A helical minibinder against ribosomal protein L7ae

The site on 50S ribosomal protein L7ae from Eubacteriales poses a mixed chemical problem: a largely helical surface where phenylalanines and a leucine sit among lysines and arginines. A binder has to cover the nonpolar side chains while accommodating the positive charges beside them.

Target sequence: MNDEKRIYSFIGLAAKANKVISGGELCEKALRGTNVQLVIIAQDAAENTVNNFNDICHKKSVTPIRFGNKEELGNIIGKAGSRSVLCITCKSFASRLQEMIAVQ

Starting design, 75 residues: SEEEKAIAYFKAIAEALKKIKLSEKAKETIKDELILAKAIYEQHLAEGPDSPEAEKLIKEIISLLEAVLKVVENN

A model of the two together, with the target as the first chain:
């Protein structure tokens, strides 16, 4: 069983359910609001991106997690190009994803 | 079976929702839980059910969840 593949697929289901915002500018804007429940930062995201979102997440008390690569994250959510950062906007989906990733 | 228990559970939810008026916040919370439940069963279906019977029941659960979501939306 490939647990990584299952996690990617579930992120895709969250995107299909309109519970995912992607991209640095849009995620930063979303984090200024109250609807972001989880931030996923690609493992190959640039250092300045990682540092920026870790800082924002800490200030907003939102959990950042490191998962996947930016090319595959963009692909699984149906976007052209790579995506270094995703915001999950639903508490229920966020909790499920945290469980799936923590078991790894 | 666990699938049969889930079907009975969601049918009972649908019946209860016809009898009560929900706040807009409660509607939103319940919809999010039902959408998550649907996504979980969709993933089970994609991973390959244990039997043709399980596959049929999971598909029934997904269809039922879609119907219950409409009941919530129309509440």
């Amino acid at each position: 069983m490939n647990d990584e593949k299952r996690i990617y697929s579930f992120i895709g289901l969250a995107a299909k359910a309109n519970k995912v915002i992607s991209g640095g500018e849009l995620c930063e804007k979303a984090l200024r609001g109250t609807n972001v429940q989880l931030v996923i930062i690609a493992q190959d995201a640039a250092e300045n991106t990682v540092n920026n979102f870790n800082d924002i997440c800490h200030k907003k008390s939102v959990t950042p997690i490191r998962f996947g690569n930016k090319e595959e994250l963009g692909n699984i959510i149906g976007k052209a190009g790579s995506r270094s950062v995703l915001c999950i906007t639903c508490k229920s989906f966020a909790s499920r994803l945290q469980e799936m990733i923590a078991v790894q | 079976s666990e699938e049969e228990k889930a079907i009975a559970y969601f049918k009972a939810i649908a019946e209860a929702l016809k009898k009560i008026k929900l706040s807009e916040k409660a509607k939103e919370t319940i919809k999010d839980e039902l959408i998550l439940a649907k996504a979980i069963y969709e993933q089970h279906l994609a991973e390959g059910p244990d039997s043709p019977e399980a596959e049929k029941l999971i598909k029934e659960i997904i269809s039922l969840l879609e119907a219950v979501l409409k009941v919530v939306e129309n509440n």

The binder meets this surface with its second helix. All structures and binding outcomes here come from computation, and none has been measured. Each mutant is made from the running best and compared with it.

Mutant 1. Glu47→Leu is predicted to weaken binding. The binder's Glu47 lies against the target's Arg6 and forms a salt bridge with it. Leucine still touches Arg6 and reaches the target's Met1, while binder Ala39 picks up target Leu13, but the charge pair is gone. The added nonpolar contact apparently does not pay for it.

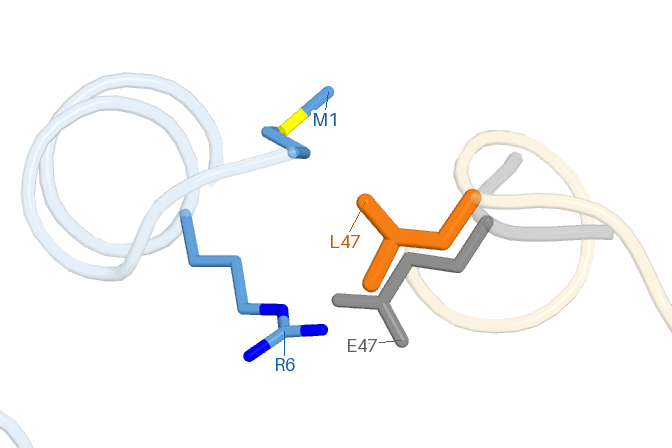
Glu47→Leu beside target Met1 and Arg6, with the old side chain gray, the new one orange and target residues blue. Throughout, dashed lines are the polar contacts of just the one model drawn; the discussion ignores those that don't recur across predictions.

Mutant 2. With Ile40→Ala, the design is far less likely to bind, by the model. Ile40 rests against the target's Arg96, whose long stem offers a nonpolar surface. The alanine mutant has no reliable docked arrangement to inspect, but a methyl group is probably too small to fill this space.

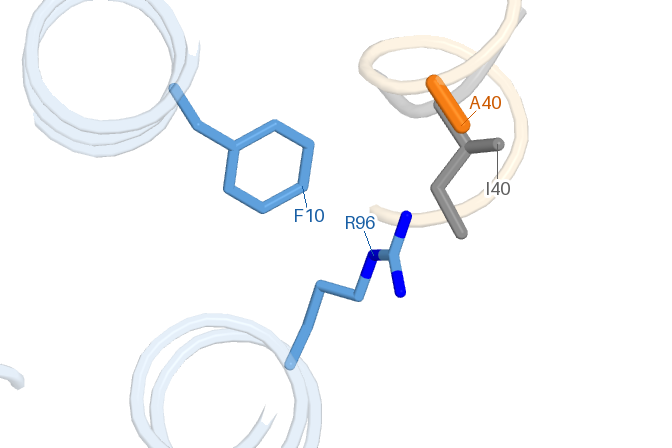
Ile40→Ala near target Phe10 and Arg96.

Mutant 3. The predicted effect of Ala39→Tyr is strongly negative. Ala39 sits against the target's Phe93, and with tyrosine there the model cannot place the binder with confidence. I suspect the helix approaches too closely at this point to admit a ring.

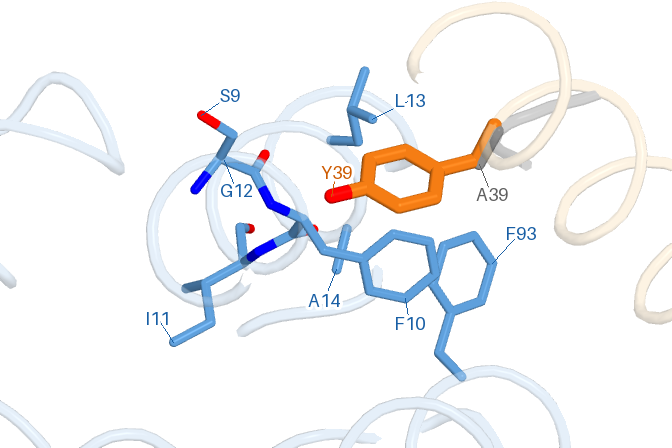
Ala39→Tyr laid onto the earlier design's pose, among target residues including Phe10, Leu13 and Phe93.

Mutant 4. Gln43→Leu and His44→Ser together are predicted to strengthen binding. Gln43 hydrogen-bonds to the backbone of target Arg6 and touches Phe10; leucine gives up that bond and lies against Arg6 and Leu13. Elsewhere, binder Ile40 gains target Phe10, and binder Glu47 gains target Met1. Neither histidine nor serine at 44 touches the target consistently. Better nonpolar packing is a plausible explanation, though the two substitutions cannot be credited separately. Both enter the running best.

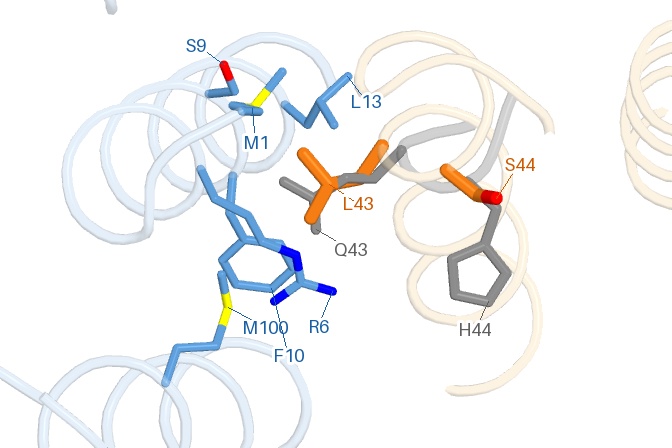
Gln43→Leu and His44→Ser, with target residues including Arg6, Phe10 and Leu13.

Mutant 5. Asp32→Glu is predicted to weaken binding sharply. Aspartate pairs with the target's Lys19 and touches Cys90, both in loops. Glutamate keeps the Cys90 contact but loses the salt bridge, and binder Ile40 loses target Phe10. Since the charge is unchanged, the extra methylene presumably puts the carboxylate in the wrong place.

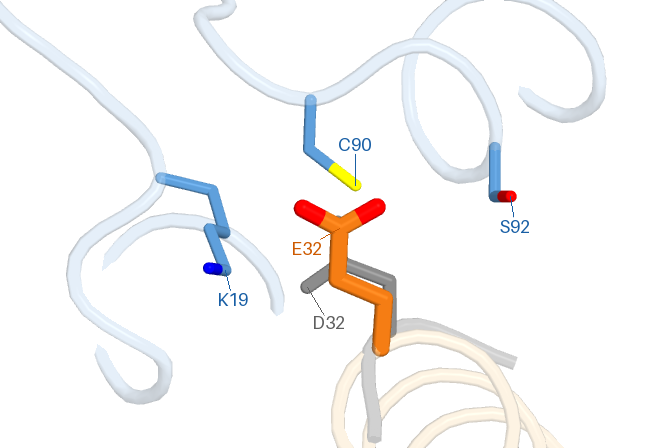
Asp32→Glu near target Lys19, Cys90 and Ser92.

Mutant 6. Ile40→Leu makes the design more likely to bind, by the model. Both isomers contact the target's Phe10 and Arg96, so the partners do not explain the difference. Leucine branches farther from the backbone and generally suits a helix better, and either feature could help. Leu40 is carried forward.

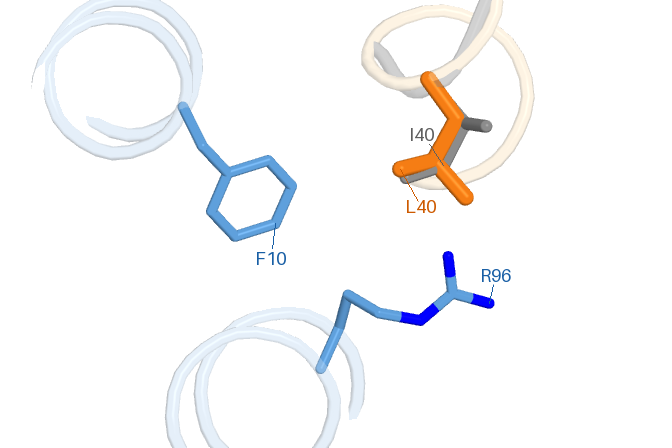
Ile40→Leu with target Phe10 and Arg96.

Mutant 7. For Ile35→Leu, the predicted effect is positive. The side chain rests on the target's Phe93 before and after, so again no new partner accounts for the result. Removing a branch next to the backbone may ease the helix or improve the fit against the ring. Leu35 joins the running best.

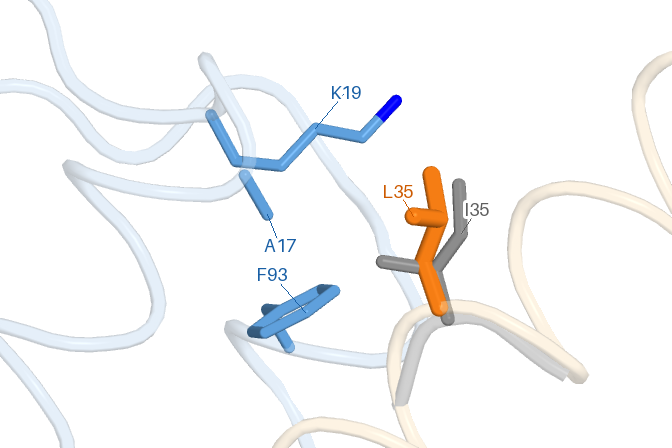
Ile35→Leu near target Ala17, Lys19 and Phe93.

Mutant 8. Leu35→Met leaves predicted binding about the same. Methionine keeps the contact with target Phe93 and extends to Ala17 and Lys19. Touching more residues brings no clear benefit, perhaps because a flexible chain costs more to hold still. Leucine stays.

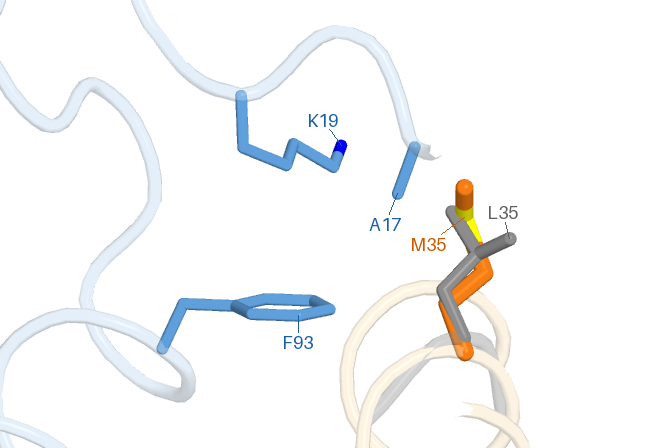
Leu35→Met near target Ala17, Lys19 and Phe93.

Mutant 9. Combining Leu36→Val with Leu43→Glu has a large negative predicted effect. In the running best, Leu36 spans the target's Phe10, Ser92, Phe93 and Arg96, while Leu43 now covers Arg6, Phe10 and Leu13. The mutant yields no trustworthy complex. Valine shortens a central side chain and glutamate brings charge to a largely nonpolar patch, so either or both could be responsible.

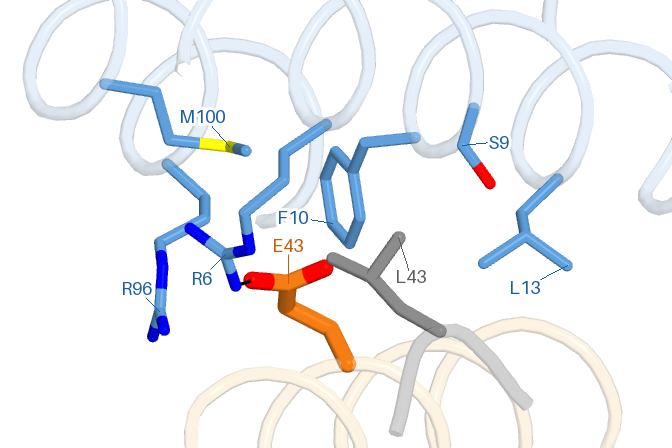
The Leu43→Glu substitution, with target residues including Arg6, Phe10 and Leu13.

Mutant 10. Leu43→Asn is predicted to weaken binding greatly. Asparagine hydrogen-bonds to the target's Ser9 and keeps Leu13, but lets go of Arg6 and Phe10. Binder Leu40 also loses Phe10 and Glu47 loses Met1, although Ala39 gains Leu13. A hydrogen bond seems a poor exchange for this much packing, which supports a nonpolar role for position 43.

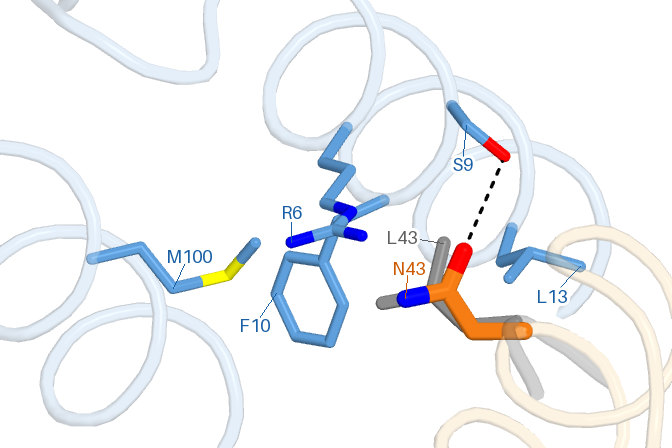
Leu43→Asn with target residues including Arg6, Ser9, Phe10 and Leu13.

Mutant 11. By the model, Ala39→Met leaves the design much less likely to bind. Methionine adds the target's Phe10 and Leu13 to the existing Phe93 contact, but its neighbors pay: binder Leu36 loses Phe93, and Glu42 loses both Leu13 and its salt bridge to Lys16. As with tyrosine, the likely trouble is bulk that keeps the helix from seating.

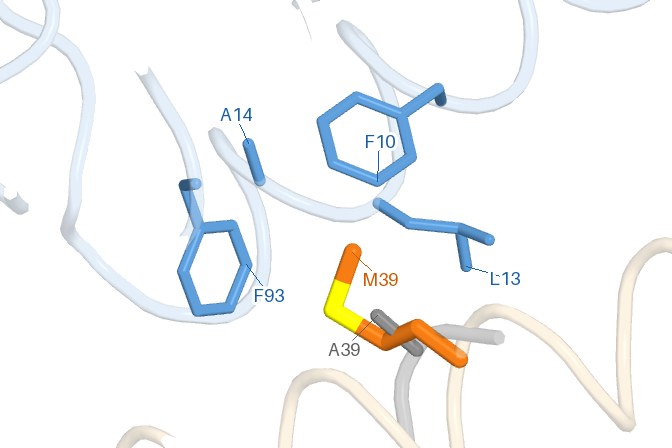
Ala39→Met among target Phe10, Leu13, Ala14 and Phe93.

Mutant 12. The predicted effect of Glu42→Leu is roughly neutral. Leucine preserves the contact with target Leu13 and gives up the salt bridge to Lys16. That pair may be worth little, or leucine's packing may offset its loss. The running best keeps Glu42.

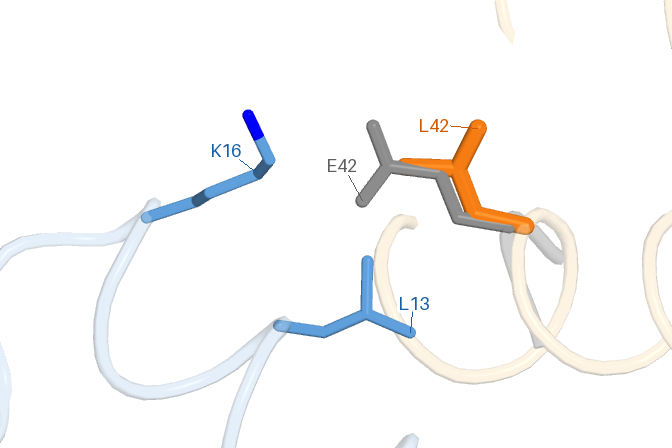
Glu42→Leu beside target Leu13 and Lys16.

Mutant 13. Pro49→Gly makes little difference to predicted binding. This position lies in a binder loop, and neither residue makes a lasting contact with the target. The added backbone freedom appears not to matter to the interface, and proline is retained.

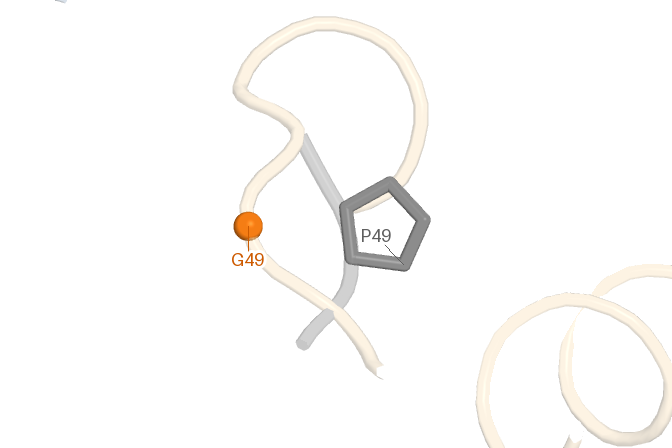
Pro49→Gly, with no target residue close enough to be drawn.

Mutant 14. Leu35→Phe is predicted to weaken binding. Like leucine, phenylalanine touches the target's Phe93, so the contacts offer no explanation. A rigid ring may fit less comfortably here than leucine or methionine does. Leu35 remains.

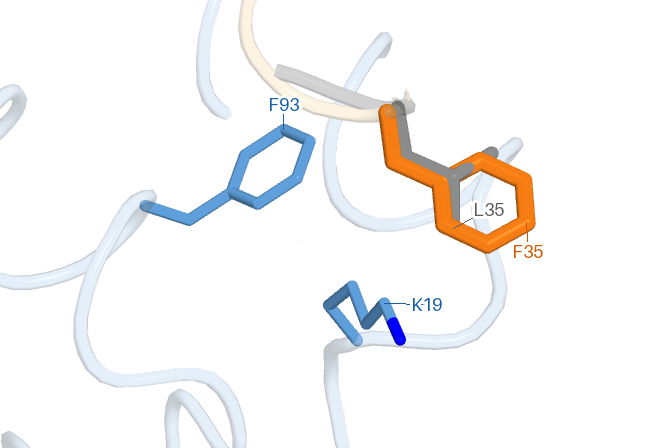
Leu35→Phe near target Lys19 and Phe93.

Mutant 15. Ala39→Ile has a strongly negative predicted effect. Isoleucine reaches target Phe10 and Leu13 as well as Phe93, while binder Glu42 again loses Leu13 and Lys16. Since mutant 12 tolerates losing the Lys16 salt bridge, that loss is probably a symptom of a displaced helix. Aromatic, flexible and branched replacements all point to a lack of room.

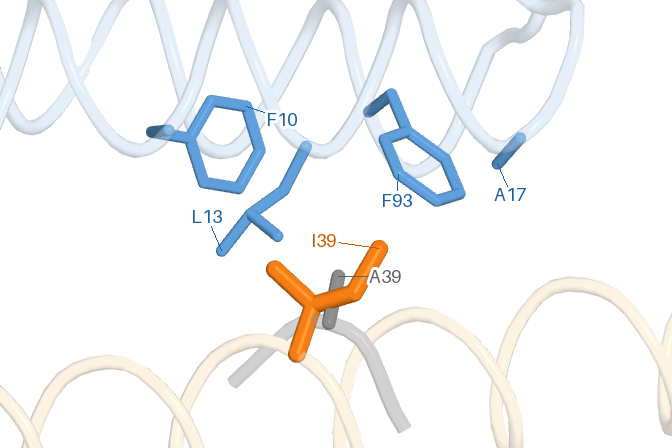
Ala39→Ile among target Phe10, Leu13, Ala17 and Phe93.

Mutant 16. With Leu40→His, the design is less likely to bind, by the model. Histidine stays against the target's Arg96 but loses Phe10, and binder Leu43 loses target Leu13. A flat, polar ring seems less able than an aliphatic chain to fill the space between the phenylalanine and the arginine.

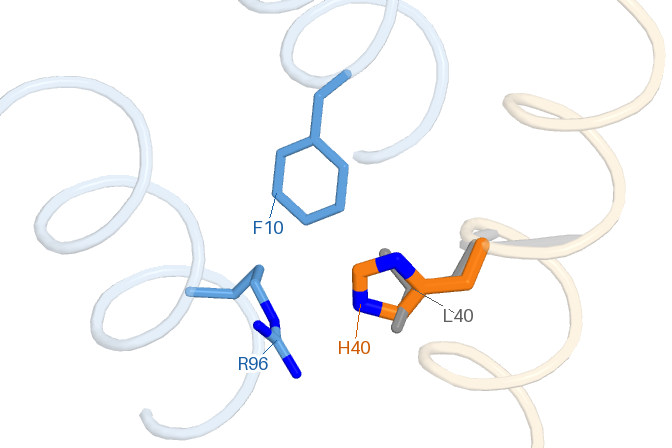
Leu40→His with target Phe10 and Arg96.

The overall best is mutant 7, which carries Ile35→Leu, Ile40→Leu, Gln43→Leu and His44→Ser. By the model, it is far more likely to bind than the starting design, and its interface is predicted with confidence.

Final sequence: SEEEKAIAYFKAIAEALKKIKLSEKAKETIKDELLLAKALYELSLAEGPDSPEAEKLIKEIISLLEAVLKVVENN

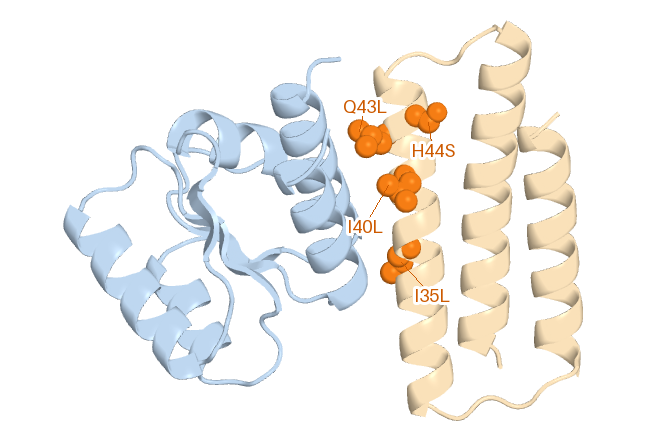
The whole final complex, with the target pale blue, the binder pale orange and the side chains that differ from the start as orange spheres.

The predictions favor a helix that lays leucines at binder positions 35, 36, 40 and 43 over the target's Phe10, Leu13 and Phe93 and alongside Arg6 and Arg96. Position 35 accepts methionine equally well, but isoleucine and phenylalanine less so. Leu36 looks central, though it is never changed alone. In the middle of this face, position 39 should stay as small as alanine.

At the edges, the model prefers Asp32 pairing with target Lys19 and Glu47 pairing with target Arg6. Binder position 42 takes glutamate or leucine, loop position 49 takes proline or glycine, and the hydrogen bond from Glu33 to target Ser92 is untested. The changes to avoid, on these predictions, are bulk at 39, a small residue at 40, polar side chains at 40 or 43, a longer acid at 32 and loss of the charge at 47.